# Substitutions in a minibinder against a DUF937 domain-containing protein

The target was a DUF937 domain-containing protein from Bacteroidota, and the sequence used may represent a single domain.

Target sequence: MIKDLISKALSTEGADLLEGMGLPSNKNEKALDLAKDSILSGLKDSFSSGNIGDITSAFSGGSSSSLVSSIASNYGSNLISKLGVSDTMAKMISSAIIPMVFKFINNTDEAPTDNDDGVKDLMADLVGGGIKDKIGGMLKGKFNF

Starting binder, 82 residues: MRKAVRKFMRRLRRLRRRVRRKGEKAAYGLMVLDIAEELVEEVVFEKVEPRGEFTEEEVERRLDEFAEDVEEEFIEPFLRSN

Predicted structure:
Amino acid sequence: MIKDLISKALSTEGADLLEGMGLPSNKNEKALDLAKDSILSGLKDSFSSGNIGDITSAFSGGSSSSLVSSIASNYGSNLISKLGVSDTMAKMISSAIIPMVFKFINNTDEAPTDNDDGVKDLMADLVGGGIKDKIGGMLKGKFNF
Amino acid sequence: MRKAVRKFMRRLRRLRRRVRRKGEKAAYGLMVLDIAEELVEEVVFEKVEPRGEFTEEEVERRLDEFAEDVEEEFIEPFLRSN
Repeated sequence: MIKDLISKALSTEGADLLEGMGLPSNKNEKALDLAKDSILSGLKDSFSSGNIGDITSAFSGGSSSSLVSSIASNYGSNLISKLGVSDTMAKMISSAIIPMVFKFINNTDEAPTDNDDGVKDLMADLVGGGIKDKIGGMLKGKFNF
Repeated sequence: MRKAVRKFMRRLRRLRRRVRRKGEKAAYGLMVLDIAEELVEEVVFEKVEPRGEFTEEEVERRLDEFAEDVEEEFIEPFLRSN
């Protein structure tokens, strides 16, 4: 599913890219975790807003993927605030890592197509569990569980 | 408890029709409603009914409140996001 694909992309190419850009190797794992979190958050937000086209555009490698740019910007900010990297290094890392993940997934057979069912299936494991927990708590609260 | 759950399901079918009018953007809203329906069947028949603590009228009222909360928290913001 999408979480496994993102982790696969980051574990396959992420560490080499980070080291090639000069990130100390002891920060690699945190930087890749932040990338994963930033990508997952961006996809969740876009899906819950009904922006299916933004999701498919991010994976298709379209030239106008505002979702990829937004995720990269947020990731760069987190690199600065949480890892203490310079503004210049944060921009280099985020502009390389985030597009790489989407390109990696697009080169697989599991990239979403331009249809709602494909995106819904891709996102189901990502968002459905959290929504189920929240809705379940609301329901059980009505019956004093 | 079948009557209360059936009334809840009719209410959610009306919400589902509104969500489907978003066409290709409906996927999130449909997922929310599918989850709510599944949980109501599970919780009412497996947890609430066996305890015997609520009448069918009390279950019906609490499911109405639950449906309103789901609509207000998930469906109305989703419908307005376009």

The site comprised a largely helical stretch from K120 to F145 and a smaller patch from F47 to N51. It combined hydrophobic side chains (F47, I131, I135, M138, L139, F143, F145) with lysines (K120, K132, K134, K142), and the binder approached it mainly through helices 2 and 3. All structures and outcomes below were computed, and none was measured experimentally. Each round was built on and compared with the current lead, initially the starting binder. Substitutions always refer to the binder.

Round 1. L39F/V70M was modeled and appeared to leave binding essentially unaffected. On helix 2, F39 kept the leucine's contact with target K132 but exchanged I135 for G136. On helix 3, M70 only grazed target M138, as valine had. The larger side chains seemed to shift the packing without adding to it, and the starting binder was kept.

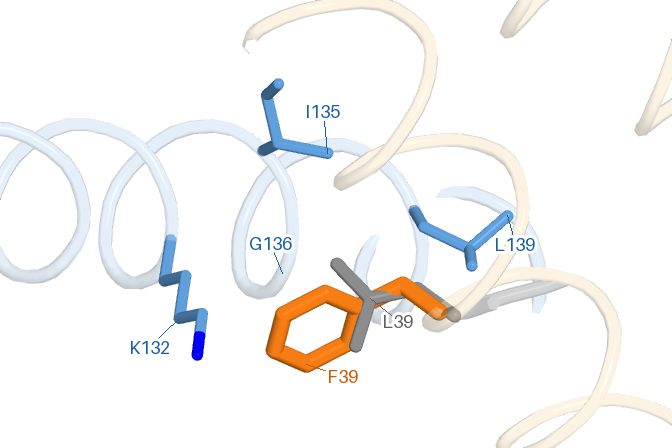
L39F beside target K132, I135, G136 and L139, with the old side chain in gray, the new one in orange and target residues in blue. These views use one predicted model apiece and draw its polar contacts as dashes; only those that persist from model to model count as bonds in the text.

Round 2. With F66L/D69E in place, the binder was predicted to bind far better, and it became the current lead. Both positions lay on helix 3. L66 retained target M138, L139 and K142 but gave up I135, which binder V70 now reached. E69 preserved the salt bridge to target K142 and, being one methylene longer, also packed against M138. A few other contacts were lost. The smaller leucine may have let the helix seat differently, although the two substitutions were not separated.

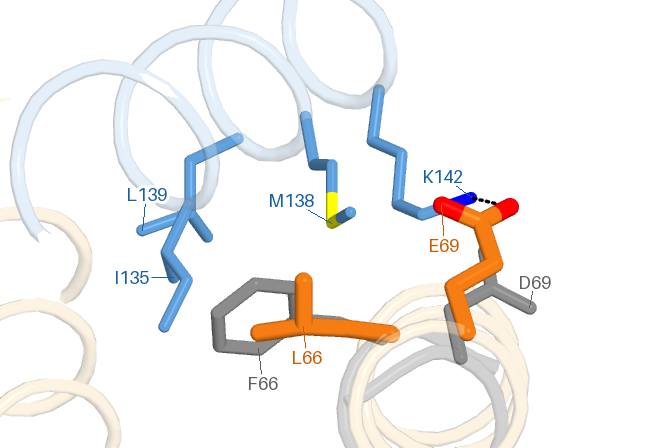
F66L/D69E beside target I135, M138, L139 and K142.

Round 3. Relative to the current lead, M31L/L39Y weakened the predicted association and was not retained. On helix 2, L31 stayed against target F47 and A124 while trading V127 for K120 and I131. Y39 kept target K132 and exchanged I135 for G136 and L139. Binder E42 gained a salt bridge to K132, but binder Y28 and V70 lost target I131 and I135, respectively. These mixed changes did not clearly explain the decline.

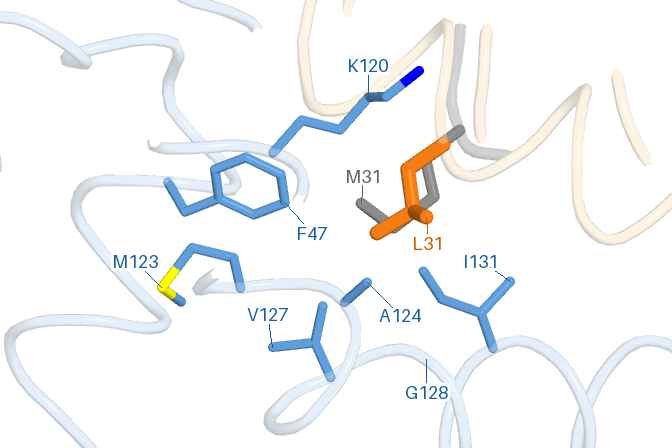
M31L beside target F47, K120, M123, A124, V127, G128 and I131.

Round 4. Once R62E/E73A/F78W was made, the binder was expected to grip the target more loosely, and the current lead stood. All three lay on helix 3. E62 formed a salt bridge with target K142 but lacked the arginine's hydrogen bond to that residue's backbone. A73 lost the salt bridge to target K134 and most of its contact with M138, while W78 gained packing on target S49. The new contacts apparently did not compensate for the lost ones.

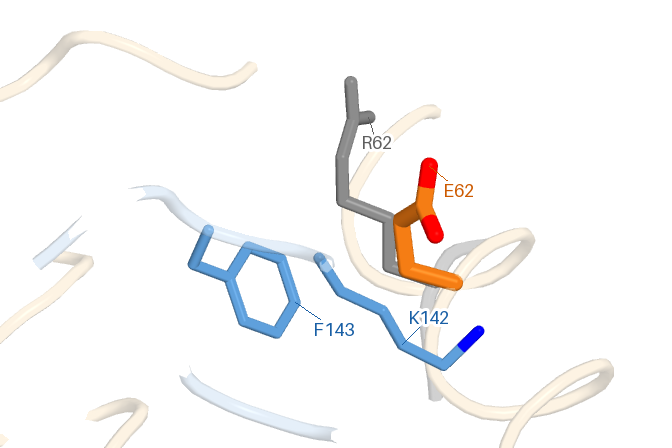
R62E beside target K142 and F143.

Round 5. Modeling of K47V/L66F/E69D indicated greatly impaired binding, and the variant was set aside. V47, on helix 2, packed against target F145 as the lysine had. The other substitutions reversed round 2: F66 regained target I135, binder V70 lost it, and D69 kept the K142 salt bridge without packing on M138. The result was consistent with a preference for the L66/E69 pair.

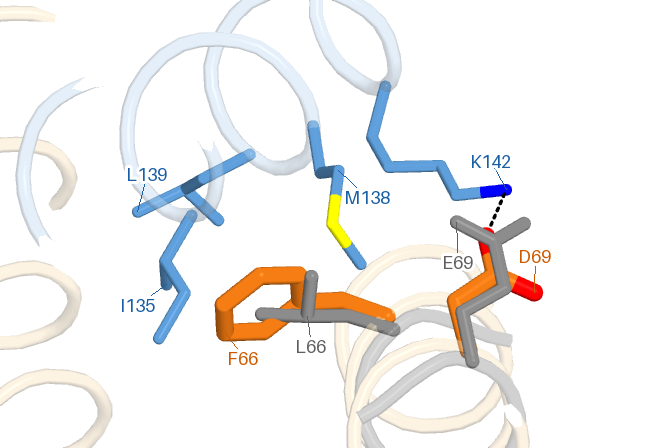
L66F/E69D beside target I135, M138, L139 and K142.

Round 6. Carrying M1P/L39Y/K47V, the binder plausibly bound better according to the prediction, and it became the current lead. Position 1 made no persistent target contact as either residue. Y39 again spanned target K132, G136 and L139, where the absence of a glycine side chain probably left room for a ring. V47 kept target F145 while removing a positive charge near a lysine-rich surface. This time binder V70 stayed on target I135. L39Y and K47V had each appeared in a poorer variant, so no single substitution could be credited.

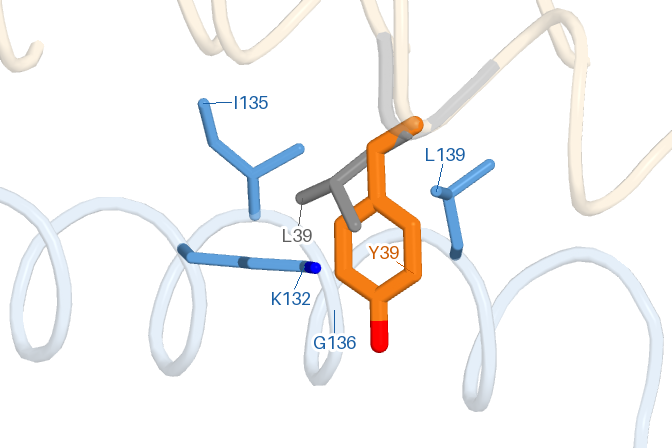
L39Y beside target K132, I135, G136 and L139.

Round 7. Compared with the current lead, F54N/E69T sharply weakened the computed association and was discarded. In the loop between helices 2 and 3, F54 had packed against target F143, which the small, polar N54 scarcely reached. T69 still touched target M138 but could not form the salt bridge to K142. Binder E73 also lost target K134 and M138. The loss of aromatic packing and of charge pairing may both have contributed.

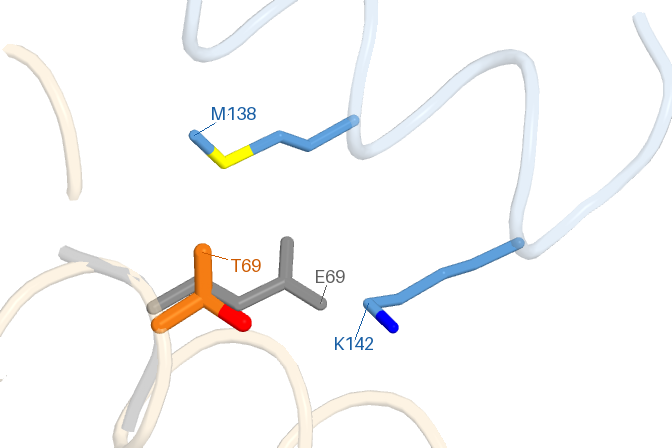
E69T beside target M138 and K142.

Round 8. After A27S/V70A, the binder was predicted to hold the target much more loosely, leaving the current lead unchanged. S27, on helix 2, kept target K120 and added F47, though with a polar hydroxyl near an aromatic surface. A70 no longer reached target I135, and binder F74 lost that contact too. Thinner hydrophobic cover over I135 was a possible cause, but the serine's share was unknown.

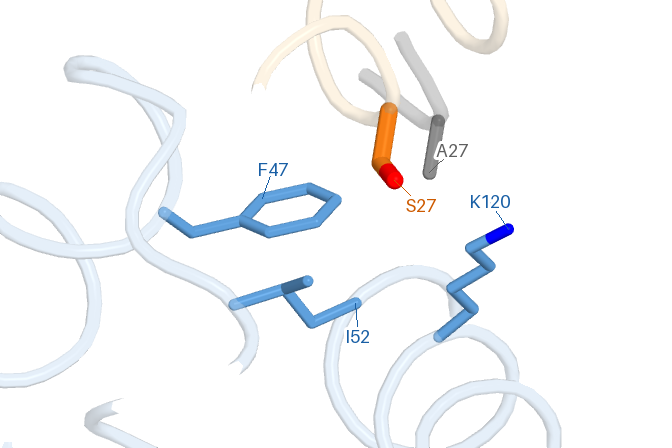
A27S beside target F47, I52 and K120.

Round 9. V48F/F54Y, when modeled, appeared to impair binding and was not carried forward. Y54 preserved the loop's packing on target F143 and added a hydrogen bond to the backbone of N144. On helix 2, however, F48 had no lasting target contact, whereas valine had packed on F143. Binder V40 and V47 lost target L139 and F145, respectively, suggesting that this part of the helix fitted less closely.

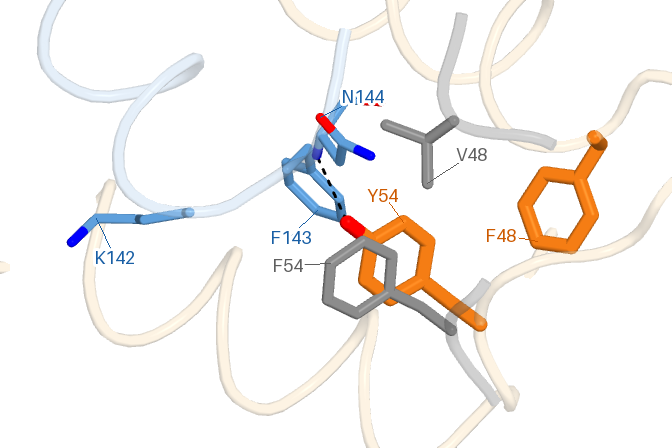
V48F/F54Y beside target K142, F143 and N144.

Round 10. With V48L/F54Y, the binder was computed to bind worse, and the current lead was kept. L48 maintained contact with target F143, and Y54 again hydrogen-bonded to the N144 backbone, but binder V40 and V43 both lost target L139. This round and the previous one shared Y54 and an enlarged residue 48, so either could have disturbed the packing on L139.

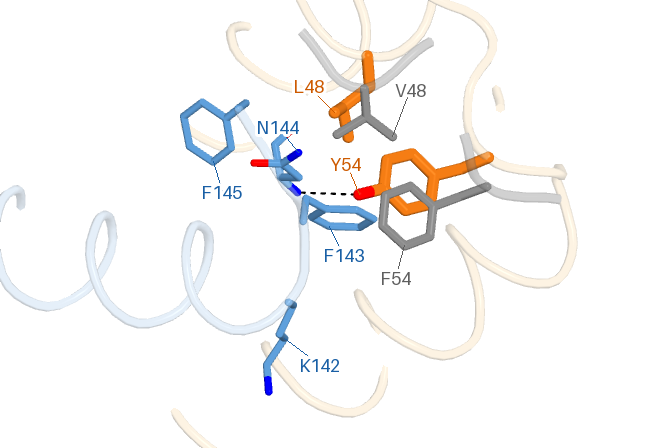
V48L/F54Y beside target K142, F143, N144 and F145.

Round 11. Against the current lead, A36S/Y39F greatly weakened the predicted association and was dropped. S36, on helix 2, lay at the margin of target I135, as alanine had. F39 retained the tyrosine's partners, target K132, G136 and L139, and added I135. The contacts did not account for the decline. Serine's lower helix propensity and the loss of the tyrosine hydroxyl were both possible factors.

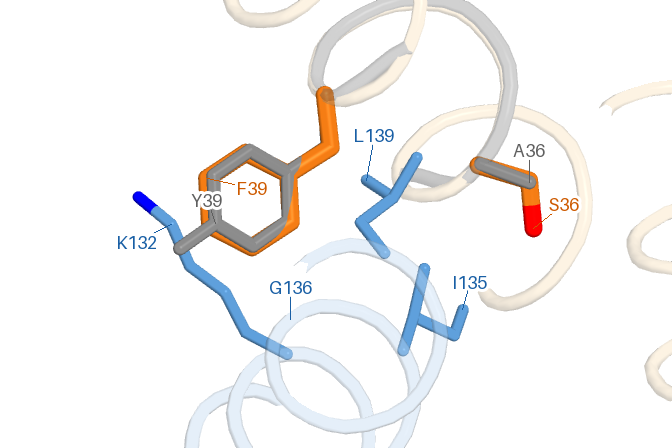
A36S/Y39F beside target K132, I135, G136 and L139.

Round 12. Once Y28N/E65Q/V70W was introduced, the expected grip was far looser, and the variant was rejected. The complex could not be placed reliably, so only the former contacts could be interpreted. Y28, on helix 2, had covered target F47, S48 and I131; E65, on helix 3, had paired with K142; and V70 had packed on I135. Removing a ring, neutralizing an acid or inserting a bulky indole could each have been disruptive.

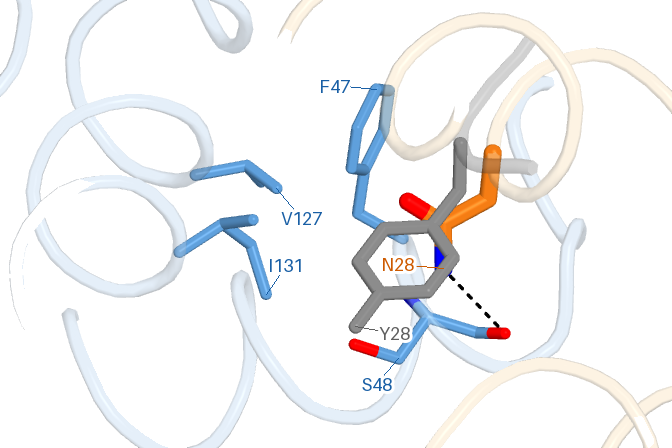
Y28N beside target F47, S48, V127 and I131.

Round 13. V43E/L66F was modeled and appeared to impair binding severely, so the current lead remained. No dependable bound arrangement emerged. V43, on helix 2, had packed against target L139 and F145, a nonpolar setting poorly suited to a carboxylate. L66 had contacted target M138, L139 and K142. Earlier designs with F66 had still formed a defined interface, which suggested that E43 contributed to the disruption.

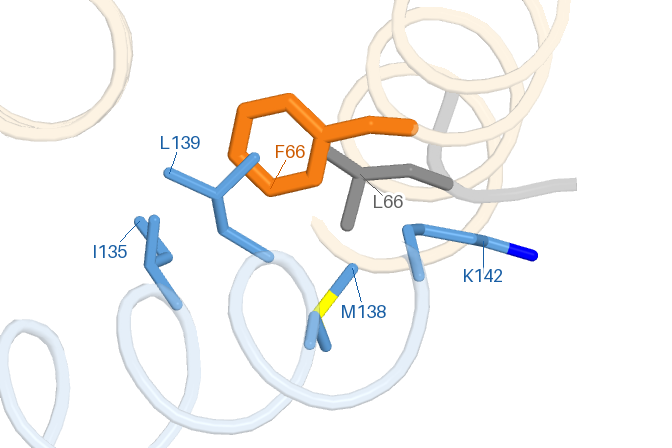
L66F beside target I135, M138, L139 and K142.

Round 14. With M31L/R62N in place, the binder was predicted to bind better and became the current lead. L31 kept target F47 and A124 and exchanged V127 and G128 for the hydrophobic I131. N62 preserved both the hydrogen bond to the target K142 backbone and the packing on K142 and F143, without placing a positive charge beside the lysine. E62 in round 4 had lacked that hydrogen bond. Because M31L had also appeared in the poorer variant of round 3, its benefit was uncertain and may have depended on context.

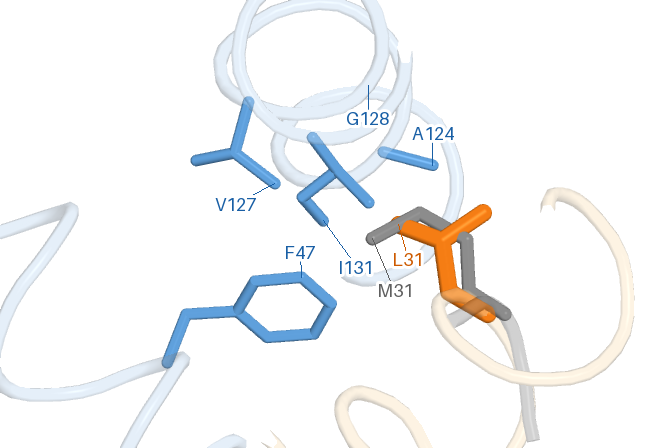
M31L beside target F47, A124, V127, G128 and I131.

Round 15. Relative to the current lead, Y28F/S81A markedly weakened the modeled association and was not kept. Each substitution removed a hydroxyl. F28 retained target F47 and S48 but lost I131, while A81, in the C-terminal loop, lost the serine's contact with target S49. Binder V70 also left target I135. A new salt bridge between binder D34 and target K120 apparently failed to offset these losses.

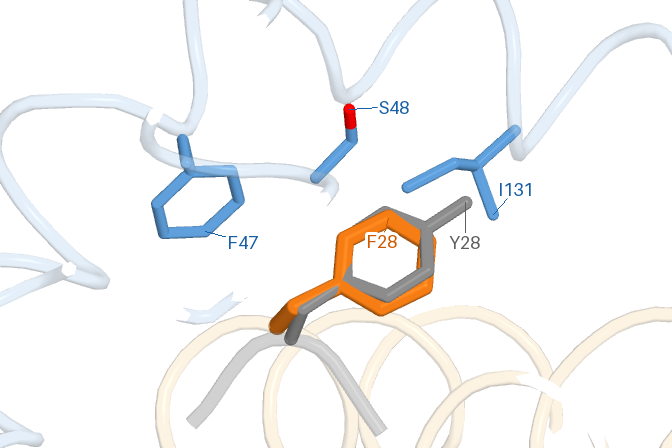
Y28F beside target F47, S48 and I131.

Round 16. Following Y39S/E65R/E69K, the binder was expected to grip much more loosely, and the current lead was retained. S39 only skimmed the surface around target K132 and L139 that tyrosine had covered. R65 and K69 replaced both salt bridges to target K142 with like charges, and binder E73 lost its bridge to K134. Electrostatic repulsion and reduced packing were both likely contributors.

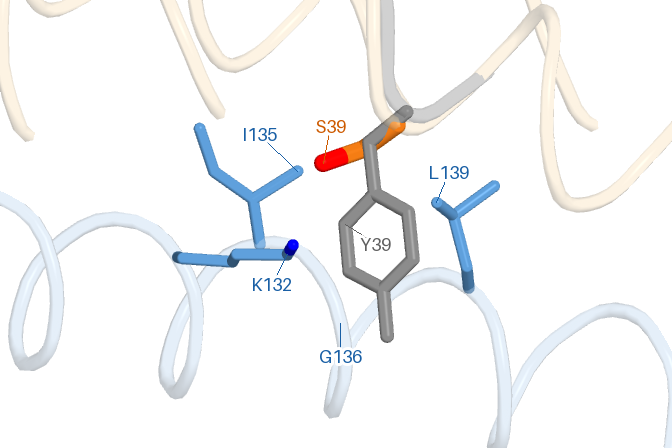
Y39S beside target K132, I135, G136 and L139.

Round 17. In the model, I35Y/L66G appeared to impair binding greatly, and it was discarded. The position of the binder on the target became uncertain. I35, on helix 2, had fitted against target G128, I131 and K132, where tyrosine may have been too large. G66 removed the side chain that had packed on target M138, L139 and K142, and glycine could also have destabilized helix 3.

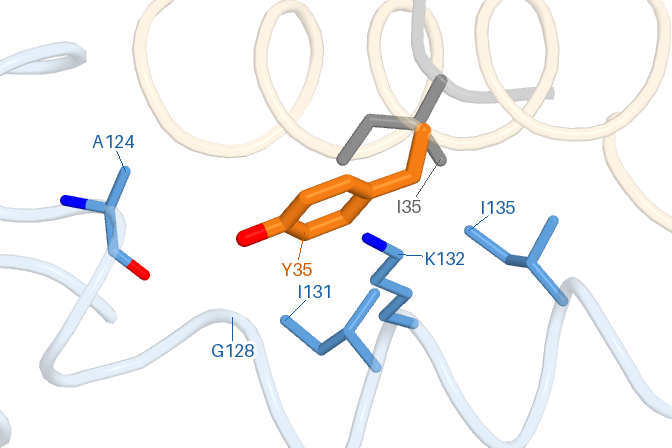
I35Y beside target A124, G128, I131, K132 and I135.

Round 18. With K25I/E42L, the binder was predicted to bind far worse, and the current lead stood. On helix 2, I25 packed on target G50 as lysine had, whereas L42 lost the glutamate's marginal contact with target K132. Binder V70 and S81 lost target I135 and S49, respectively, although binder D34 gained a salt bridge to K120. The small changes at the substituted positions did not explain so large a decline.

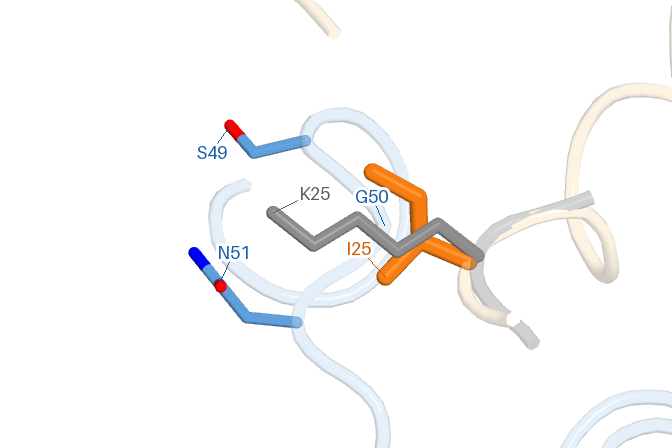
K25I beside target S49, G50 and N51.

The best design overall was that of round 14, carrying M1P/M31L/L39Y/K47V/R62N/F66L/D69E. It was predicted to bind far better than the starting binder, with a confidently modeled interface.

Final sequence: PRKAVRKFMRRLRRLRRRVRRKGEKAAYGLLVLDIAEEYVEEVVFEVVEPRGEFTEEEVERNLDELAEEVEEEFIEPFLRSN

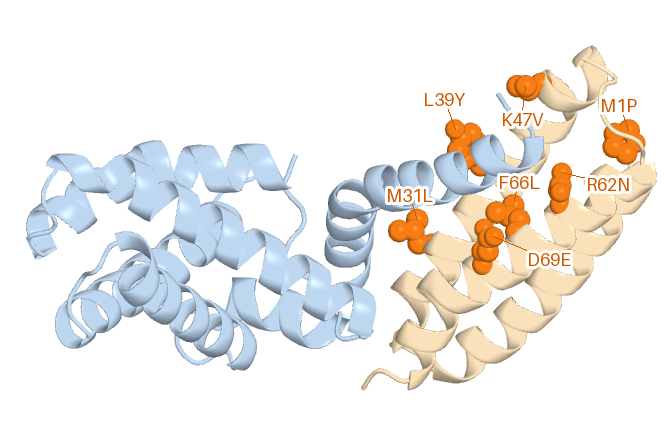
The final complex, with the target in pale blue, the binder in pale orange and side chains differing from the start as orange spheres.

Taken together, the predictions favored closely fitted hydrophobic packing along the target's helical surface, flanked by acidic side chains. Because substitutions were made in groups, preferences at individual positions remained inferences. On binder helix 2, the favored set was Y28 and L31 against target F47 and I131, I35 against G128, I131 and K132, and Y39 over K132, G136 and L139. Compact valines at binder positions 40, 43, 47 and 48, together with F54 in the loop, covered target L139, F143 and F145.

On binder helix 3, the predictions favored leucine at 66 against target M138 and L139, with V70 and F74 on I135. They also favored glutamates at 65 and 69 for target K142 and at 73 for K134, and a neutral residue at 62 able to hydrogen-bond to the K142 backbone.

The predictions disfavored variants that placed positive charge opposite target K142, removed the acids at binder positions 69 or 73, or put a charge at 43. The same held for variants that enlarged binder residues 35 or 48, shrank 66 or 70, or replaced the rings at 28, 39 or 54 with small polar groups. A new hydrogen bond or salt bridge did not ensure better predicted binding when existing packing was lost.